# Mutations in a minibinder against a Flavobacterium PrcB family protein

Target, a Flavobacterium protease complex subunit PrcB family protein (possibly one domain): MKRIILAAAMAVSLYSCQDDDSGPIATTNNGPVAVTFTEIGNQELMGSENFEVPRLVIDNEADWNALKAQMDLYNPYSAGFTENDIDFSQYKVIAVIDELRTSGGYDITIASVSRDREQITVHIEHSDSGPGNAASVLTQPFHIVKIPYSPLPVVFE

Starting 79-residue minibinder: NDSFRREMRDFVREFRRFFRRFMEQLARMFAQAVREAGGNRRLIQAALQQAARYVMNYAMQMRQQAVMFYRMMMRRQQQ

Structure prediction before any mutation:
Amino acid sequence: MKRIILAAAMAVSLYSCQDDDSGPIATTNNGPVAVTFTEIGNQELMGSENFEVPRLVIDNEADWNALKAQMDLYNPYSAGFTENDIDFSQYKVIAVIDELRTSGGYDITIASVSRDREQITVHIEHSDSGPGNAASVLTQPFHIVKIPYSPLPVVFE
Amino acid sequence: NDSFRREMRDFVREFRRFFRRFMEQLARMFAQAVREAGGNRRLIQAALQQAARYVMNYAMQMRQQAVMFYRMMMRRQQQ
């Protein structure tokens, strides 16, 4: 199963490389293409905001303001964002918030964003607690980015 | 013992980190609100009240963190 799926992905990638100079440009492959994303915020909440591990795709100002209002209940986290005024005609916001942790040292990271003909795929990486020691504090890591607008559905992995 | 002292030291380090970040974000929020007020005294008063609410909320969060840490340490001492 996994190896058959992986081989199909590799075959599509190789096909894309072979058609570099002359074929129909708009339809050359189904292989994923990297999507550039811009970081908005990458910190940790202190846990009182009552998030239930959301993975959000935000495409309008009302939903963006609602997320910020919840994040800002007890600390003004949005004052630390690189951008607060997002043009949703040109961008979407992707927000991932980890589960509540009882220590520091945890991470949640949007590691890559890719696109094919069917979807945008957001690959999430988590740090495990690992062998390192971290202080006993409540943390809830988050990572927020923006991506160029696309009508394609977003899938988290 | 050394394990207890290390955990206390690590907790104090995280407490300082949270506090520094909170103060930086609060200062940005307050400065922006004061700029947007443009000398309007009612809007400046609203900005001060908002900052005071954040200070109170931060204190409540840090109290919760400290109580949780204390309870965990007491449970380990009694084991």

The target site comprises a strand and loop from Asn42 to Glu49, a helix-and-loop segment from Asp72 to Gly80, Thr102, and a loop from Gly132 to Thr139. The binder meets it with two helices, its residues 10–29 facing the site from the first and 54–72 from the second. Every structure and effect described here is a computational prediction, not a measurement.

## Trial 1: Phe22Val, Tyr54Val, Gln65Ile

Binder Phe22 and Tyr54 both rest against target Asn75 and Pro76. Tyr54 also touches target Tyr74 and hydrogen-bonds to the Asp72 backbone. Binder Gln65 contacts target Val137 and Leu138, hydrogen-bonding to the latter's backbone.

The modelled interaction gets far weaker, with no reliable binding geometry. Two rings and a hydrogen-bonding amide are lost together, so their contributions cannot be separated.

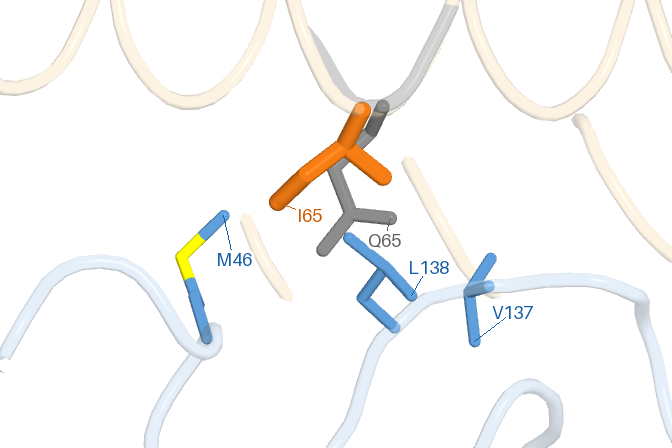
Gln65Ile on the earlier pose near target Met46, Val137 and Leu138, with the old side chain gray, the new one orange and target residues blue. Dashes in these pictures mark polar contacts in a single prediction; only those that persist from model to model count as bonds in the text.

## Trial 2: Phe18Leu, Gln25Glu, Tyr58Trp

On the binder's first helix, Phe18 contacts target Glu44, Met46 and Val137, while Gln25 hydrogen-bonds to target Gln43 and touches Pro76 and Tyr77. Binder Tyr58 lies against target Met46.

The calculation strongly disfavors this variant and cannot place it with confidence. Glutamate cannot donate hydrogen bonds as glutamine does, and tryptophan adds bulk, but neither change is isolated.

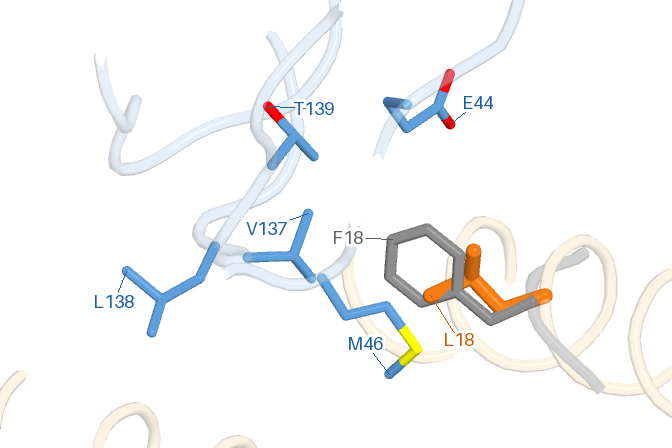
Phe18Leu overlaid on the earlier pose, near target Glu44, Met46 and Val137.

## Trial 3: Gln65Leu

This mutation alone replaces the second-helix glutamine that hydrogen-bonds to the backbone of target Leu138.

The variant underperforms badly in silico, and its placement is uncertain. Neither leucine nor the isoleucine of trial 1 has a polar side chain, which suggests that the backbone hydrogen bond matters more than extra hydrophobic surface here.

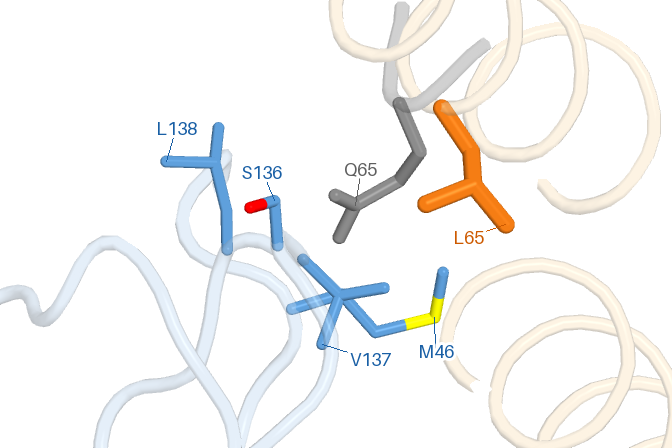
Gln65Leu on the earlier pose, beside target Val137 and Leu138.

## Trial 4: Arg17Asn, Phe22His, Met62Ile

Binder Arg17 forms a salt bridge with target Glu44. Binder Phe22 covers target Asn75 and Pro76, and binder Met62 touches target Met46.

A much weaker modelled interaction results, without a dependable pose. Loss of the charge pair, a more polar ring over the proline, or a branched side chain at 62 could each contribute.

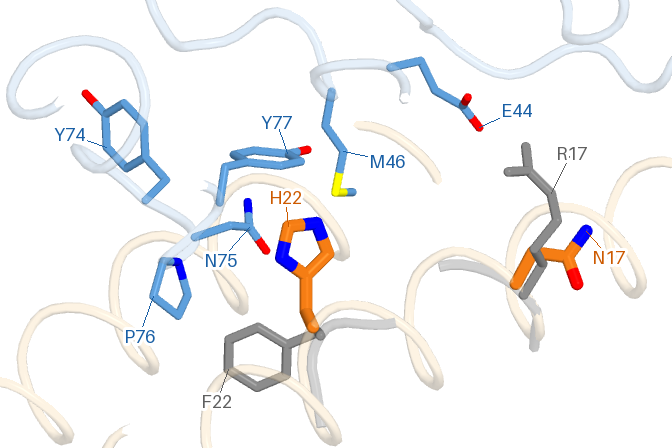
Phe22His and Arg17Asn on the earlier pose, with target Glu44, Asn75 and Pro76.

## Trial 5: Asp10Glu, Leu26Lys, Met68Leu

Binder Asp10 touches target Ala135, binder Leu26 grazes target Pro76, and binder Met68 lies along target Val137 and Leu138.

This combination is heavily disfavored by the calculation, which finds no convincing arrangement. Lysine may disturb nonpolar packing, or leucine may lack methionine's reach. The starting design remains the current lead.

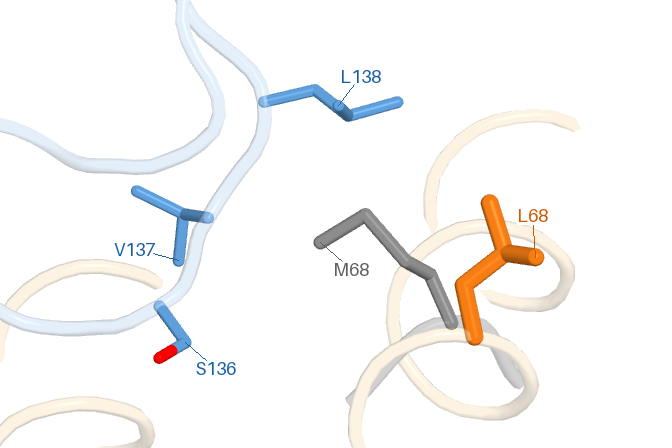
Met68Leu on the earlier pose, near target Ser136, Val137 and Leu138.

## Trial 6: Phe15Met

Binder Phe15, on the first helix, makes no persistent contact with the target.

The modelled interaction gets stronger, and this variant becomes the current lead. Met15 reaches target Val137, probably because its flexible chain can approach the valine in a way the rigid ring cannot.

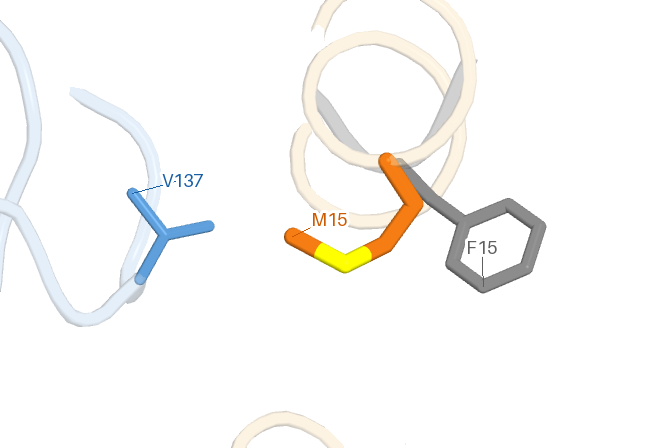
Phe15Met beside target Val137.

## Trial 7: Glu7Phe, Gln25Ala, Phe69Lys

In the current lead, Glu7 hydrogen-bonds to target Ser136, which binder Phe69 only brushes. Binder Gln25 retains its contacts with target Gln43, Pro76 and Tyr77.

In silico, the variant underperforms by a wide margin. The binder adopts a different pose, with Ala25 against target Leu100 and neither Phe7 nor Lys69 holding a contact. Losing hydrogen bonds at both ends of the site may leave the original orientation poorly defined.

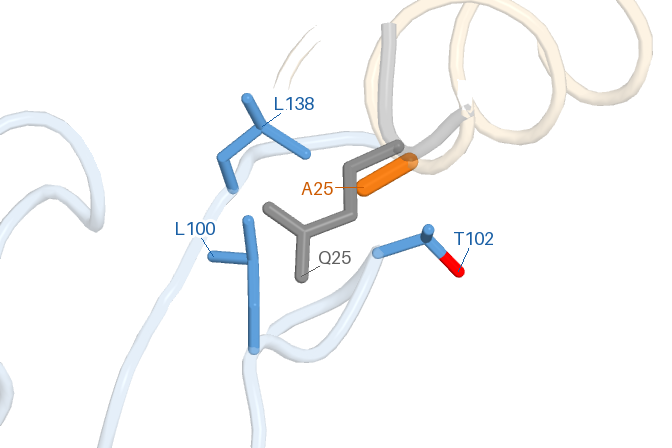
Gln25Ala with the old binder overlaid on the new pose, near target Leu100, Thr102 and Leu138.

## Trial 8: Glu14Trp

Binder Glu14 sits against target Ala135 and Val137.

The modelled interaction is essentially unchanged, so Glu14 stays. Trp14 keeps both contacts, adds target Met46 and Thr139, and hydrogen-bonds to Glu44. Binder Met15 loses target Val137, however, which may offset these and other nearby gains.

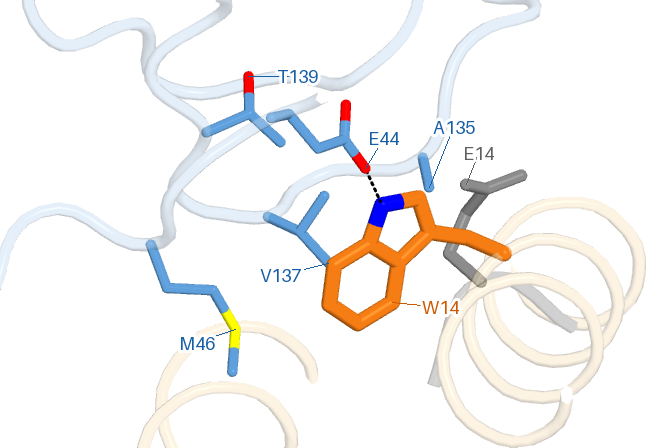
Glu14Trp among target Glu44, Met46, Ala135, Val137 and Thr139.

## Trial 9: Asp10Leu, Gln25Asn, Met68Phe

Binder Asp10 touches target Ala135, and binder Gln25 spans target Gln43, Pro76 and Tyr77. Binder Met68 runs along target Ser136 to Leu138.

The calculation favors this variant, and all three mutations enter the current lead. Leu10 offers target Ala135 a nonpolar partner. Asn25 gives up target Tyr77 but hydrogen-bonds to both Gln43 and Asn75, while binder Gln61 switches its hydrogen bond from target Asn75 to Glu49. Phe68 extends its coverage to target Thr102. Each change plausibly helps, but none can be credited alone.

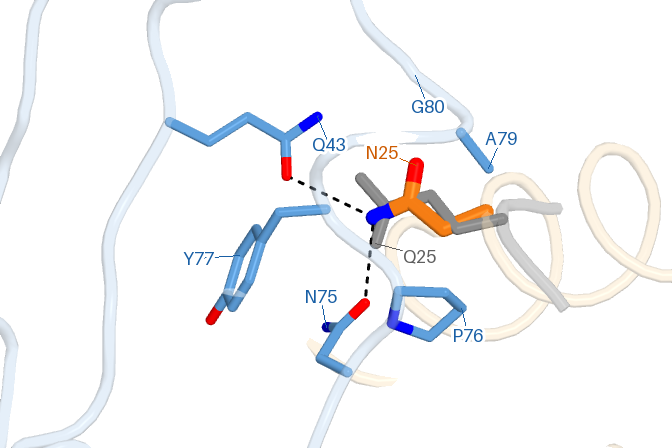
Gln25Asn near target Gln43, Asn75 and Pro76.

## Trial 10: Phe11Leu, Leu26Ile, Met72Ile

Binder Phe11 leans on target Val137, binder Leu26 skims target Pro76, and binder Met72 contacts target Ser136.

The variant underperforms the current lead in silico. Ile26 settles against target Pro76 and Ile72 keeps Ser136, but Leu11 scarcely reaches the loop, and binder Asn25 loses its bond to target Gln43. Thinner coverage of Val137 is one possible cause.

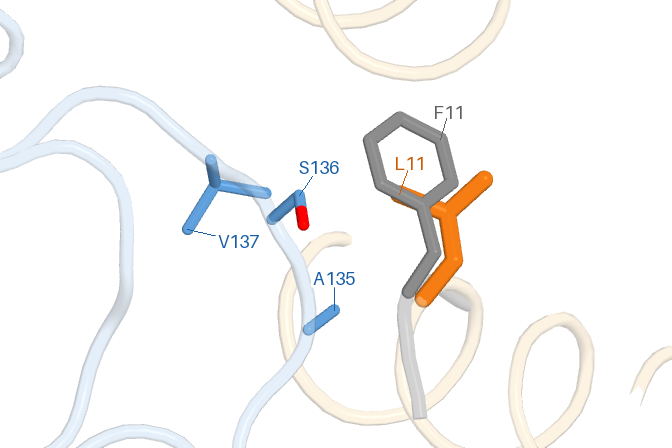
Phe11Leu beside target Ala135, Ser136 and Val137.

## Trial 11: Arg21Ala

Binder Arg21, initially paired with target Glu44, rests against target Gln43 in the current lead.

The calculation shows no clear preference, and Arg21 is retained. Ala21 has no lasting target contact, so the arginine appears to contribute little in this background.

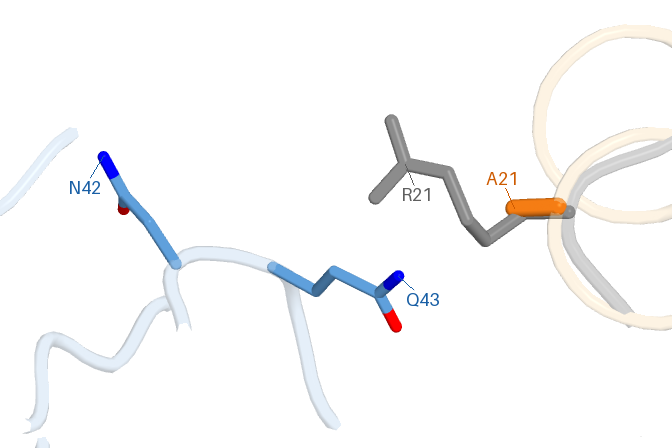
Arg21Ala near target Asn42 and Gln43.

## Trial 12: Tyr54Phe

Binder Tyr54 hydrogen-bonds to the backbone of target Asp72 and lies against Asp72, Tyr74, Asn75 and Pro76.

The modelled interaction holds about level, and the current lead stands. Phe54 loses the hydrogen bond but keeps the packing, suggesting that the hydroxyl is dispensable while the ring remains.

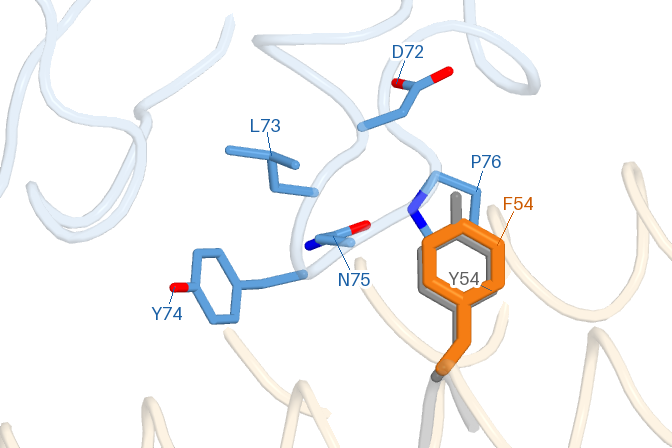
Tyr54Phe against target Asp72 to Pro76.

## Trial 13: Glu14Ser

Binder Glu14 now touches only target Ala135.

The variant performs comparably in silico and is not adopted. Ser14 makes marginal contact with target Ala135 and Val137, and binder Met15 slips off Val137. With tryptophan also neutral, position 14 seems insensitive to size.

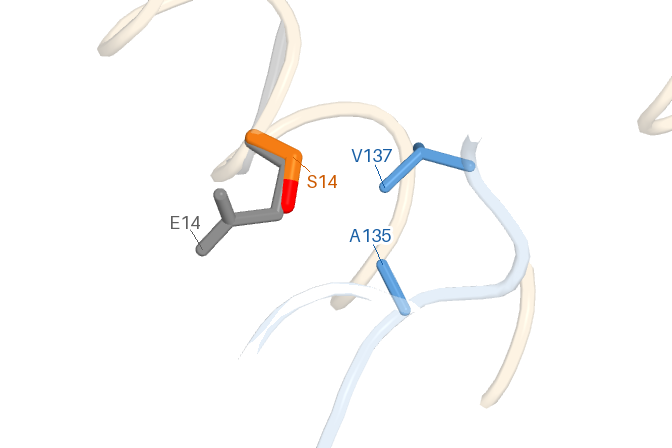
Glu14Ser near target Ala135 and Val137.

## Trial 14: Phe18Asn

Binder Phe18 spans target Met46, Val137 and Thr139.

The calculation rates the two designs about equally, so Phe18 remains. Asn18 keeps only target Met46, and binder Asn25 loses its bond to target Gln43. A restored hydrogen bond from binder Glu7 to target Ser136 might compensate, but the contacts do not fully explain this tolerance.

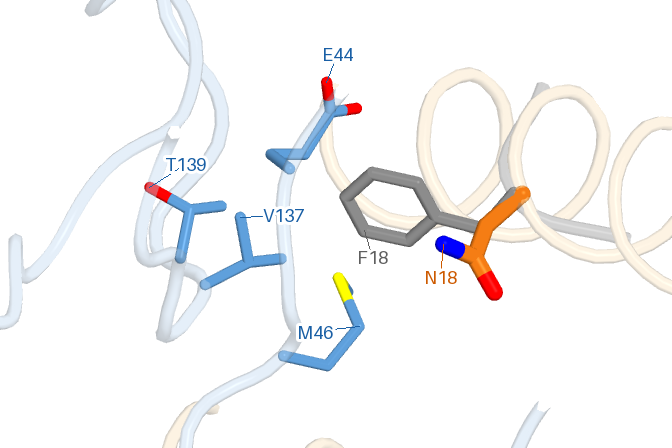
Phe18Asn near target Glu44, Met46, Val137 and Thr139.

## Trial 15: Asn25Gly, Met62Ile, Phe68Leu

Binder Asn25 hydrogen-bonds to target Gln43 and Asn75, and binder Met62 contacts target Met46. Binder Phe68 covers target Thr102 and Ser136 to Leu138.

The modelled interaction gets weaker. Gly25 loses both hydrogen bonds and may loosen the helix, Ile62 only just reaches target Met46, and Leu68 gives up target Thr102 and Ser136. Any of these losses could be responsible.

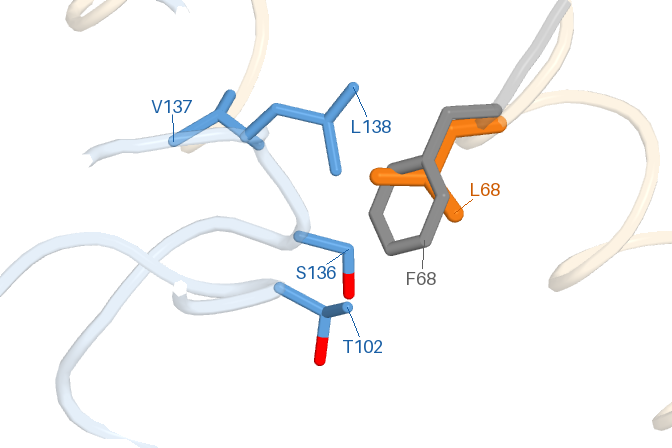
Phe68Leu near target Thr102, Ser136, Val137 and Leu138.

## Trial 16: Asn57Ser

Binder Asn57, on the second helix, hydrogen-bonds to the backbone of target Leu73 and touches Tyr74.

No appreciable change emerges in silico, and Asn57 is kept. Ser57 still touches target Tyr74 and bonds to that residue's backbone instead, apparently an even exchange.

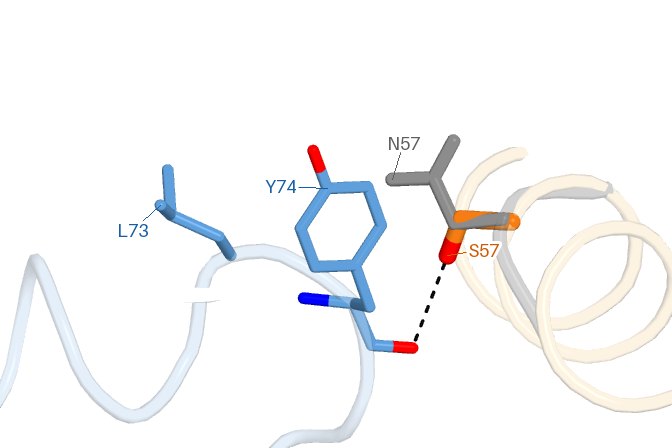
Asn57Ser beside target Leu73 and Tyr74.

## The resulting design

The best design is the trial 9 variant, carrying Asp10Leu, Phe15Met, Gln25Asn and Met68Phe. Its interface is confidently predicted, and its modelled interaction is far stronger than that of the starting design.

Final sequence: NDSFRREMRLFVREMRRFFRRFMENLARMFAQAVREAGGNRRLIQAALQQAARYVMNYAMQMRQQAVFFYRMMMRRQQQ

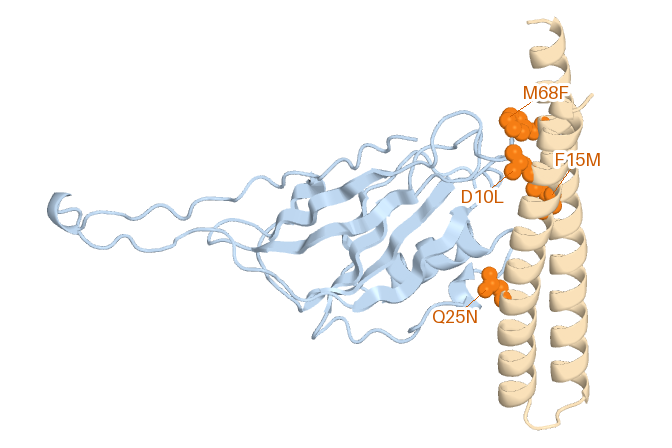
The final complex, with the target pale blue, the binder pale orange and side chains that differ from the start as orange spheres.

## What the predictions favor at this site

The clearest single-position evidence concerns the target loop around Val137 and Leu138. Here the predictions favor glutamine at binder position 65, bonding to the Leu138 backbone, and methionine over phenylalanine at 15. They disfavor an aliphatic replacement at 65. Grouped mutations also support nonpolar coverage of this loop by binder Leu10, Phe11 and Phe68.

Across the rest of the site, the favored design has aromatic rings at binder positions 22 and 54 over target Pro76, and a short amide at 25 linking target Gln43 and Asn75. Binder Met62 meets target Met46, and binder Arg17 pairs with target Glu44. Variants that strip these features or put leucine at 68 are disfavored, although always alongside other mutations.

Binder positions 14, 18, 21 and 57 tolerate the single substitutions tried, as does 54 when it keeps its ring. Extra contacts from a bulky residue at 14 bring no predicted gain.